# Fitting a nanobody to an archaeal PIN domain

A tryptophan stands out from a helix at this site, with hydrophobic residues and positively charged side chains nearby. It belongs to the target, a PIN domain-containing protein from Archaea, and the binder is a nanobody.

Target sequence: MKYFFDTYALFEIIGRNKNYEKFSNEEIATSTLNLGELYYGLLKNHGKKIAIHWFNKFKNSTIPINENTIRRGMDFKFENRQKKFSFVDCVGYAAARNHSLMFLTGDNEFGGIPGVEFVK

Starting binder: EVQLVESGGGLVQPGGSLRLSCAASGRISNVLLMGWYRQAPGKGRELVAGIIVSSGDTGYADSVKGRFTISRDNAKNTLYLQMNSLRPEDTAVYYCAFELGSPGGRRARLYDYWGQGTLVTVSS

Computed backbone of the complex, before any changes:
Amino acid sequence: MKYFFDTYALFEIIGRNKNYEKFSNEEIATSTLNLGELYYGLLKNHGKKIAIHWFNKFKNSTIPINENTIRRGMDFKFENRQKKFSFVDCVGYAAARNHSLMFLTGDNEFGGIPGVEFVK
Amino acid sequence: EVQLVESGGGLVQPGGSLRLSCAASGRISNVLLMGWYRQAPGKGRELVAGIIVSSGDTGYADSVKGRFTISRDNAKNTLYLQMNSLRPEDTAVYYCAFELGSPGGRRARLYDYWGQGTLVTVSS
């Protein structure tokens, strides 16, 4: 397990983006918050049946979020408050760092941030 | 090794119809989702329509709902996309993909077969 898939990465792997093909055999790690965002986006864009399908595929692929994860994520959000990072982005980044995972994202705002695998 | 091959793309006028086919070269076990995806110029790839194999349930992107119909031939390992009332915005390369169940792990892996794509151009 090498990568934490943020919500962007989850959509790209589901959408079969060619640039994400190298991750197709990786064991997926994410958070329940990221799955919530994925589910909502799929619910809006493809309907409940598709949203449930992908939620169920990843429901056992989450890593834990605890008090330390939240505080570390919010410290990171504050340190980077000039950027447009969401609450979920920052908590996910902290979860990745706490578990020695690379944070996999296609969000340009993460360019140059330590521990990030940027793929768009 | 199994290969997916798309066909049926081409140039069509707005309001026209096309039928896309995706044929698998061999038997594939443990398919969970069969899907049609598209990538318009300068845009990311998106799911257009999918069939959940275990239930036969389908889902569609809002932009194609009511115009496109996904179906499969259970006997022939063939996936279809009937595209009606085509619009210039439907211009894209269309791909099929079969998503498989994850082998042996506690955490999910994305494991699938993927076609090379067929171009659909909707223009006057």

Every structure and outcome here is a model's prediction, untested by experiment. Numbering runs sequentially along each chain, without an antibody scheme. Each mutant alters the working design, meaning the best binder so far.

## Mutant 1

Problem: Gain, loss or no change from leucine 33 to isoleucine with alanine 108 to glycine?

Solution: A large predicted loss, with no reliable pose. Originally, Leu33 rests against the target's His53 and Trp54, and Ala108 against its Lys57 and Phe58. Reshaping the first or removing the second's methyl group could loosen the fit.

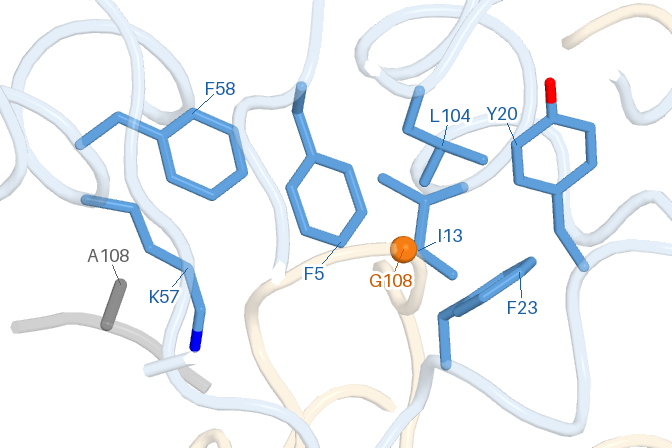
Alanine 108 to glycine, overlaid on the earlier pose near target Lys57 and Phe58, with the old side chain gray, the new orange and target residues blue. Here and below, any dashes link polar atoms that lie close in one sampled model; the text counts only contacts that most of the models share.

## Mutant 2

Problem: Do glutamate 99 to threonine and arginine 106 to glutamine undermine the working design?

Solution: Yes, severely, the model predicts, finding no dependable pose. Glu99 engages the target's His53, Trp54 and Lys57, while Arg106 only grazes its Asn60. Threonine may be too short to replace those contacts, but neither change is tested alone.

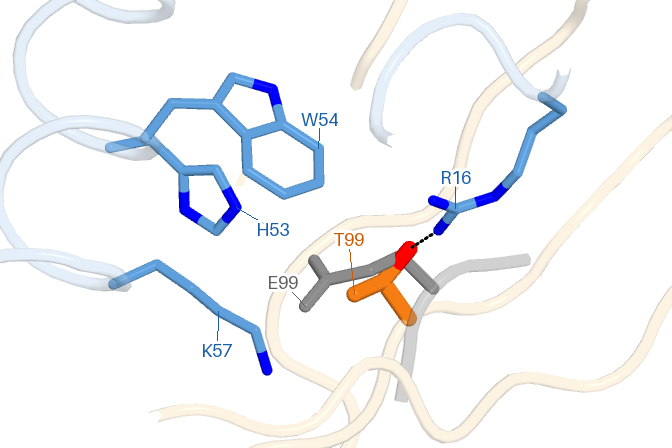
Glutamate 99 to threonine, with target His53, Trp54 and Lys57.

## Mutant 3

Problem: Does leucine 32 to tyrosine make the binder less effective?

Solution: Yes, it is predicted to be far less effective. Leu32, in the CDR1 loop, only brushes the target's His53 and Lys57, yet the mutant has no convincing pose. The ring may be too bulky here.

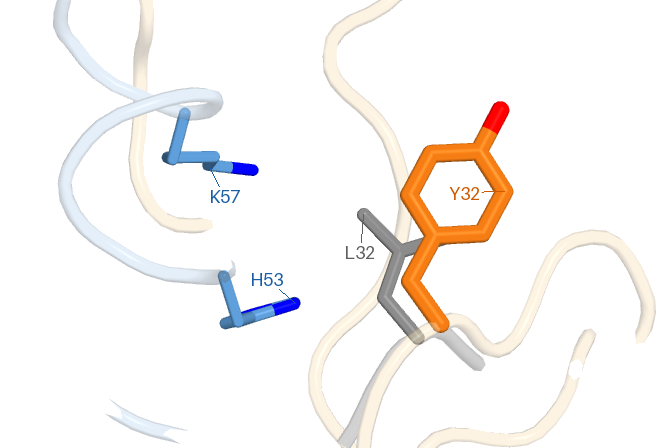
Leucine 32 to tyrosine, with target His53 and Lys57.

## Mutant 4

Problem: Should I prioritize isoleucine 52 to arginine, arginine 109 to proline and aspartate 112 to arginine?

Solution: No, predicted binding falls sharply, and the pose is uncertain. Ile52 lies against the target's Lys49 and Asp112 pairs with its Arg16, so both new arginines may be repelled. Proline also cannot reproduce Arg109's hydrogen bond to the target's Asn25 backbone.

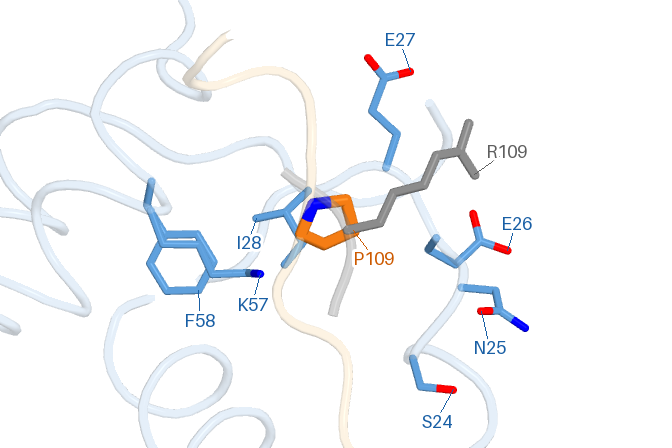
Arginine 109 to proline, overlaid on the earlier pose near target Asn25 and Glu27.

## Mutant 5

Problem: Briefly, what is the expected effect of isoleucine 52 to glutamate?

Solution: It is expected to diminish binding greatly, leaving no trustworthy pose. Ile52, in CDR2, nestles against the target's Lys49, Ile50 and His53. Despite the nearby lysine, hydrophobic contact apparently matters more than an opposite charge.

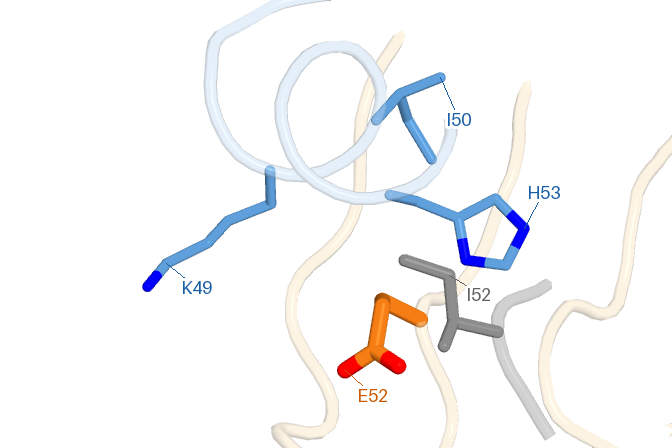
Isoleucine 52 to glutamate, with target Lys49, Ile50 and His53.

## Mutant 6

Problem: Gain, loss or no change from aspartate 57 to valine, alanine 97 to methionine and arginine 107 to leucine?

Solution: A large predicted loss, without a settled pose. Valine cannot keep Asp57's salt bridge to the target's Lys49. However, Ala97 also grows beside the target's Arg16, and Arg107 is replaced beside its Met1, so the cause is unresolved.

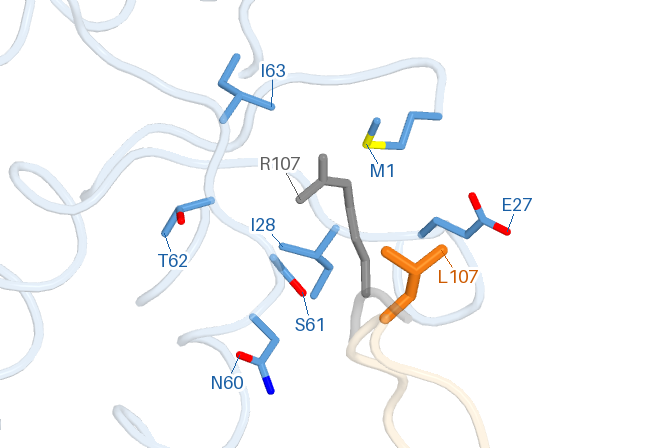
Arginine 107 to leucine, with target Met1, Glu27 and Ser61.

## Mutant 7

Problem: Does arginine 107 to phenylalanine undermine the working design?

Solution: No, it is predicted to build on it. This CDR3 position keeps its contacts with the target's Met1, Glu27 and Ser61 and adds Ala29 and Ile63, suggesting that a flat hydrophobic ring suits the patch. Neighboring Arg106 gains a hydrogen bond to the target's Thr62 backbone. The mutant becomes the working design.

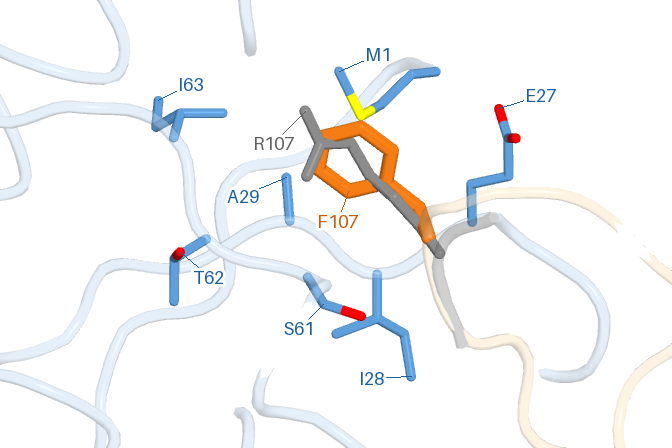
Arginine 107 to phenylalanine, with target Met1, Ala29 and Ile63.

## Mutant 8

Problem: Do serine 102 to asparagine and alanine 108 to lysine make the binder less effective?

Solution: Yes, much less, by prediction. Position 102 skims the target's Lys57 either way. Lys108, however, loses alanine's hydrogen bonds to the target's Ile28 and Ser61 and its packing against Lys57 and Phe58. A long side chain probably pushes the loop away.

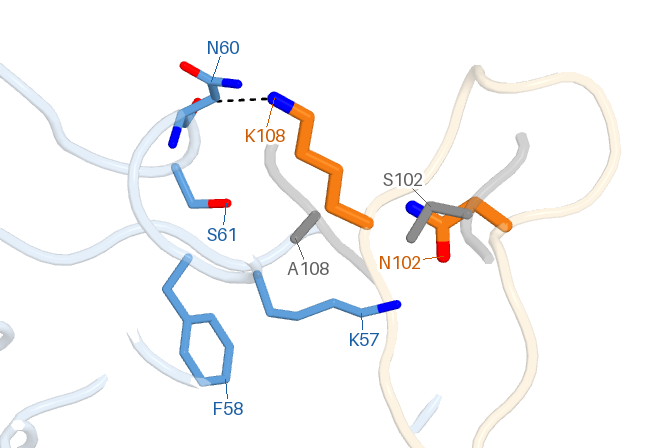
Alanine 108 to lysine and serine 102 to asparagine, with target Lys57, Phe58 and Ser61.

## Mutant 9

Problem: Should I prioritize isoleucine 52 to serine with aspartate 112 to serine?

Solution: No, modelled binding drops steeply. Ser52 loses hold of the target's Lys49 and His53, and Ser112 gives up the salt bridge to its Arg16. Either loss could matter.

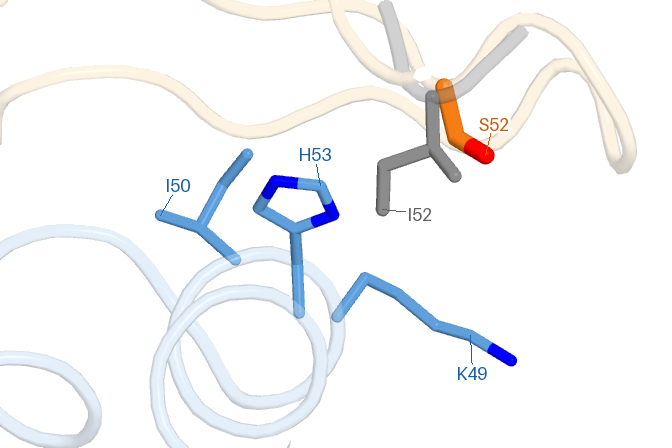
Isoleucine 52 to serine, with target Lys49, Ile50 and His53.

## Mutant 10

Problem: In short, what should phenylalanine 107 to tyrosine do to binding?

Solution: It is expected to have essentially no effect. Both rings touch the same target residues, and the hydroxyl adds no evident bond. Phe107 stays.

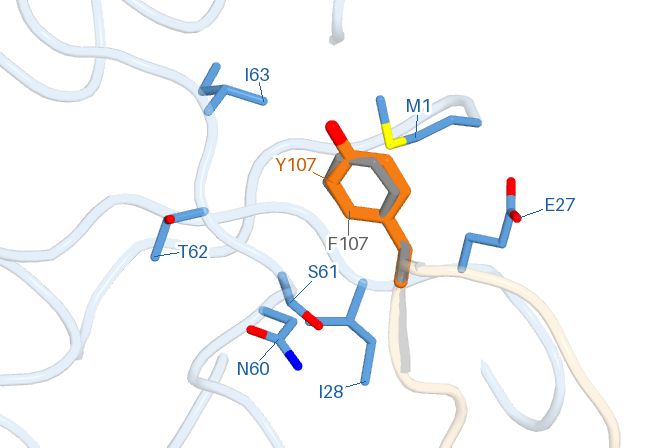
Phenylalanine 107 to tyrosine, with target Met1, Glu27 and Ile63.

## Mutant 11

Problem: Gain, loss or no change from leucine 32 to glutamate with leucine 110 to isoleucine?

Solution: A predicted gain. Glu32 turns a glancing contact into a salt bridge with the target's Lys57. Ile110 retains the target's Ile13, Arg16 and Trp54 and also reaches Ile28 and Phe58, perhaps filling this hydrophobic patch better. Either change could be responsible, and both carry forward.

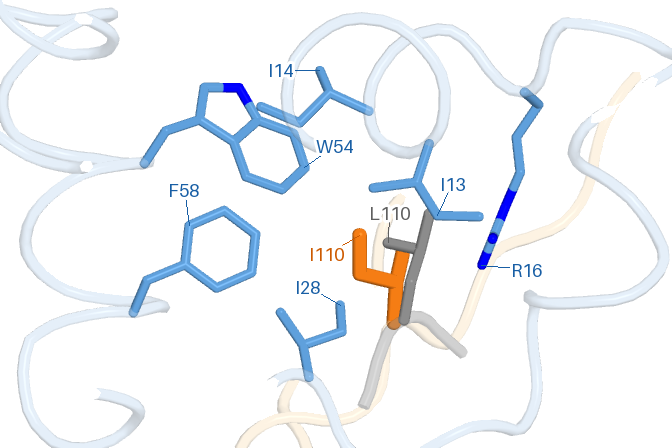
Leucine 110 to isoleucine, with target Ile13, Ile28, Trp54 and Phe58.

## Mutant 12

Problem: Do leucine 33 to methionine, glycine 59 to aspartate and isoleucine 110 to alanine undermine the working design?

Solution: Yes, heavily, in the prediction. Met33 loses the target's Trp54, and little Ala110 touches only its Ile13 and Ser24. Asp59 adds hydrogen bonds to the target backbone at Lys49 and Ile50, which apparently cannot compensate for the lost packing.

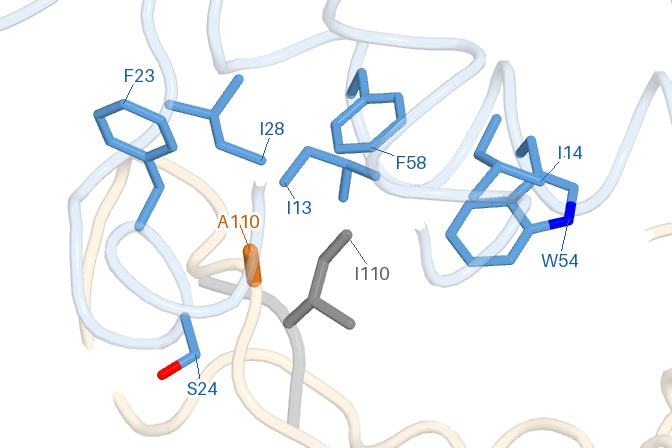
Isoleucine 110 to alanine, with target Ile13, Ser24 and Trp54.

## Mutant 13

Problem: Do leucine 33 to asparagine, glutamate 99 to asparagine and isoleucine 110 to tyrosine make the binder less effective?

Solution: Yes, computed binding is far weaker. All three form new hydrogen bonds, but Asn99 gives up the salt bridge to the target's Lys57 and Tyr110 loses its Phe58. Polar groups may be poor substitutes for hydrophobic ones around the target's Trp54.

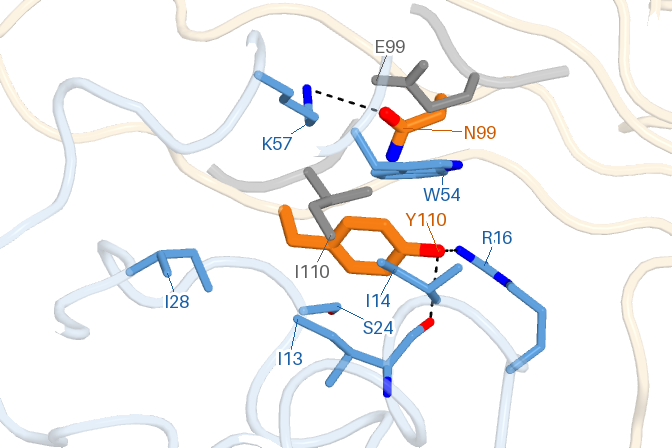
Isoleucine 110 to tyrosine and glutamate 99 to asparagine, with target Ile13, Trp54 and Lys57.

## Mutant 14

Problem: Should I prioritize glutamate 32 to asparagine, glutamate 99 to leucine and alanine 108 to glycine?

Solution: No, predicted binding falls a long way, and no credible pose emerges. Both charges that pair with the target's Lys57 disappear. Glycine may also loosen the loop at 108, although it is never tried alone.

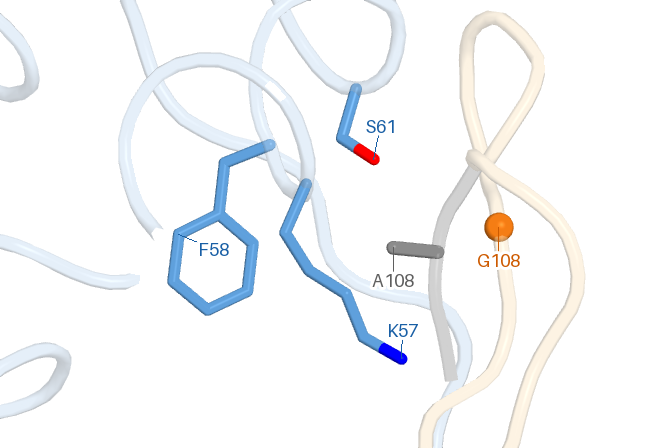
Alanine 108 to glycine, with target Lys57, Phe58 and Ser61.

## Mutant 15

Problem: For a quick summary, how should glutamate 32 to aspartate with isoleucine 110 to leucine affect binding?

Solution: They are expected to diminish it. Asp32 still pairs with the target's Lys57, and Leu110 keeps most of the hydrophobic contacts but loses Arg16. The binder's Arg45 also comes near the target's like-charged Lys18. These shifts do not clearly explain the decline.

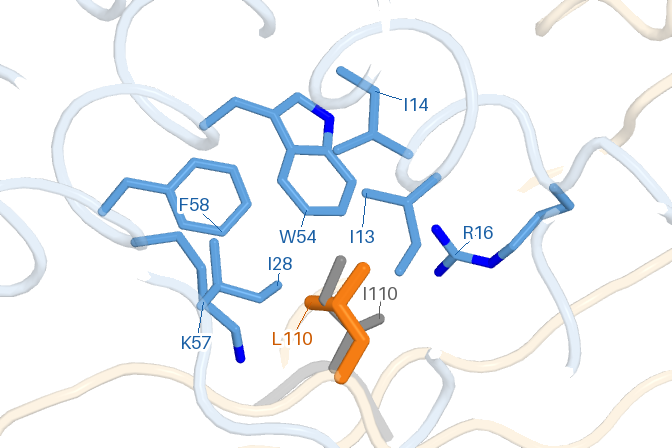
Isoleucine 110 to leucine, with target Ile13, Arg16 and Trp54.

## Mutant 16

Problem: Gain, loss or no change from aspartate 57 to tyrosine, glutamate 99 to methionine and isoleucine 110 to valine?

Solution: A large predicted loss. Tyr57 and Met99 forfeit salt bridges to the target's Lys49 and Lys57, respectively, and the shorter Val110 no longer reaches its Trp54 or Arg16. The losses probably add up.

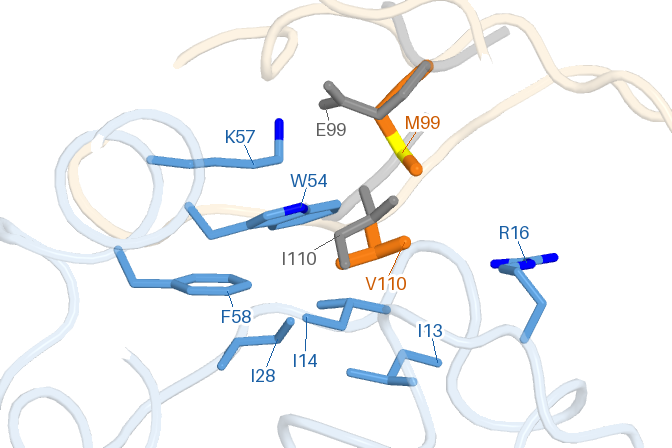
Isoleucine 110 to valine and glutamate 99 to methionine, with target Ile28, Trp54 and Lys57.

## Mutant 17

Problem: Do glutamate 99 to tyrosine, serine 102 to glutamine and tyrosine 111 to arginine undermine the working design?

Solution: No, they are predicted to improve it. Tyr99 lies against the target's Trp54 and hydrogen-bonds to its Ile14 backbone, while Gln102 grazes its Lys57 and Arg111 makes no lasting contact. Both salt bridges to Lys57, from positions 32 and 99, vanish, so they appear dispensable here. Tyr99 is a plausible but unproven cause, and all three changes carry forward.

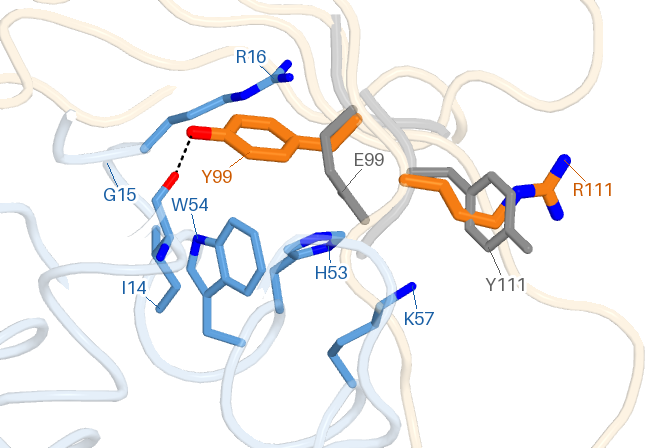
Glutamate 99 to tyrosine and tyrosine 111 to arginine, with target Ile14, Arg16 and Trp54.

## Mutant 18

Problem: Do tyrosine 99 to glutamate and isoleucine 110 to leucine make the binder less effective?

Solution: Yes, less effective by prediction. Glu99 regains the target's His53 and Lys57 but loses the bond to its Ile14. Leu110 picks up the target's Arg16 while losing Ile28 and Phe58. The result suggests that tyrosine, isoleucine or both fit better.

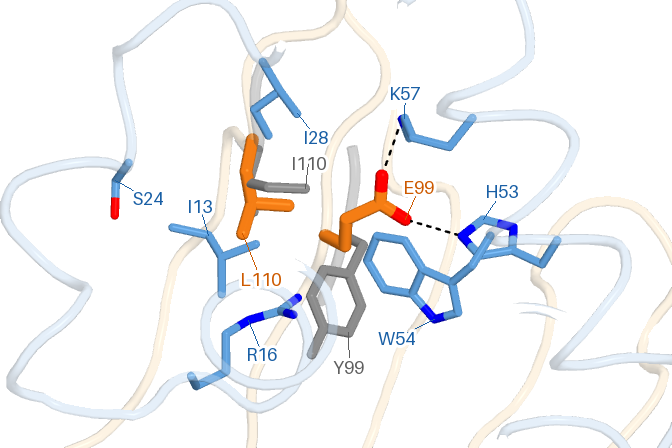
Isoleucine 110 to leucine and tyrosine 99 to glutamate, with target Ile28, Trp54 and Lys57.

## What the target wants

Mutant 17 is the best design overall, with a confidently modelled interface and far better predicted binding than the start. It carries Glu32, Tyr99, Gln102, Phe107, Ile110 and Arg111.

Final binder: EVQLVESGGGLVQPGGSLRLSCAASGRISNVELMGWYRQAPGKGRELVAGIIVSSGDTGYADSVKGRFTISRDNAKNTLYLQMNSLRPEDTAVYYCAFYLGQPGGRFARIRDYWGQGTLVTVSS

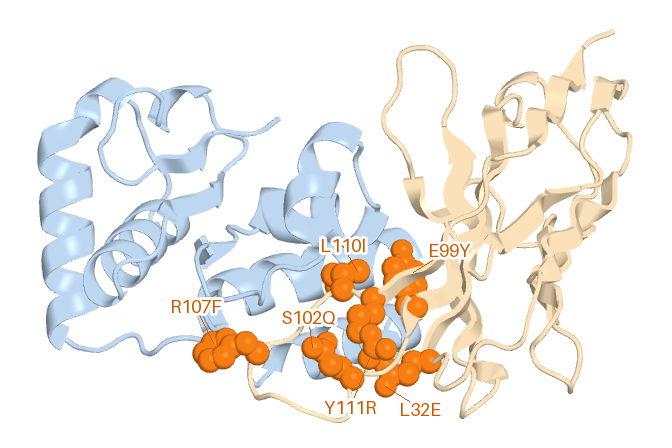
The final complex, with the target pale blue, the binder pale orange and side chains that differ from the start as orange spheres.

The predictions favor surrounding the target's Trp54 with the binder's Leu33, Tyr99 and Ile110, the last also reaching the target's Ile13, Ile28 and Phe58. They favor an aromatic ring at binder position 107, a small alanine at 108 whose backbone bonds to the target, and hydrophobic isoleucine at 52. Binder aspartates at 57 and 112 complement the target's Lys49 and Arg16, while framework residues Tyr37, Arg45, Leu47 and Trp114 extend the interface.

The clearest changes to avoid are tyrosine at 32 and glutamate at 52, each predicted to be very damaging alone. Evidence from combined changes also argues against glycine or lysine at 108, smaller side chains at 110, and removing either aspartate.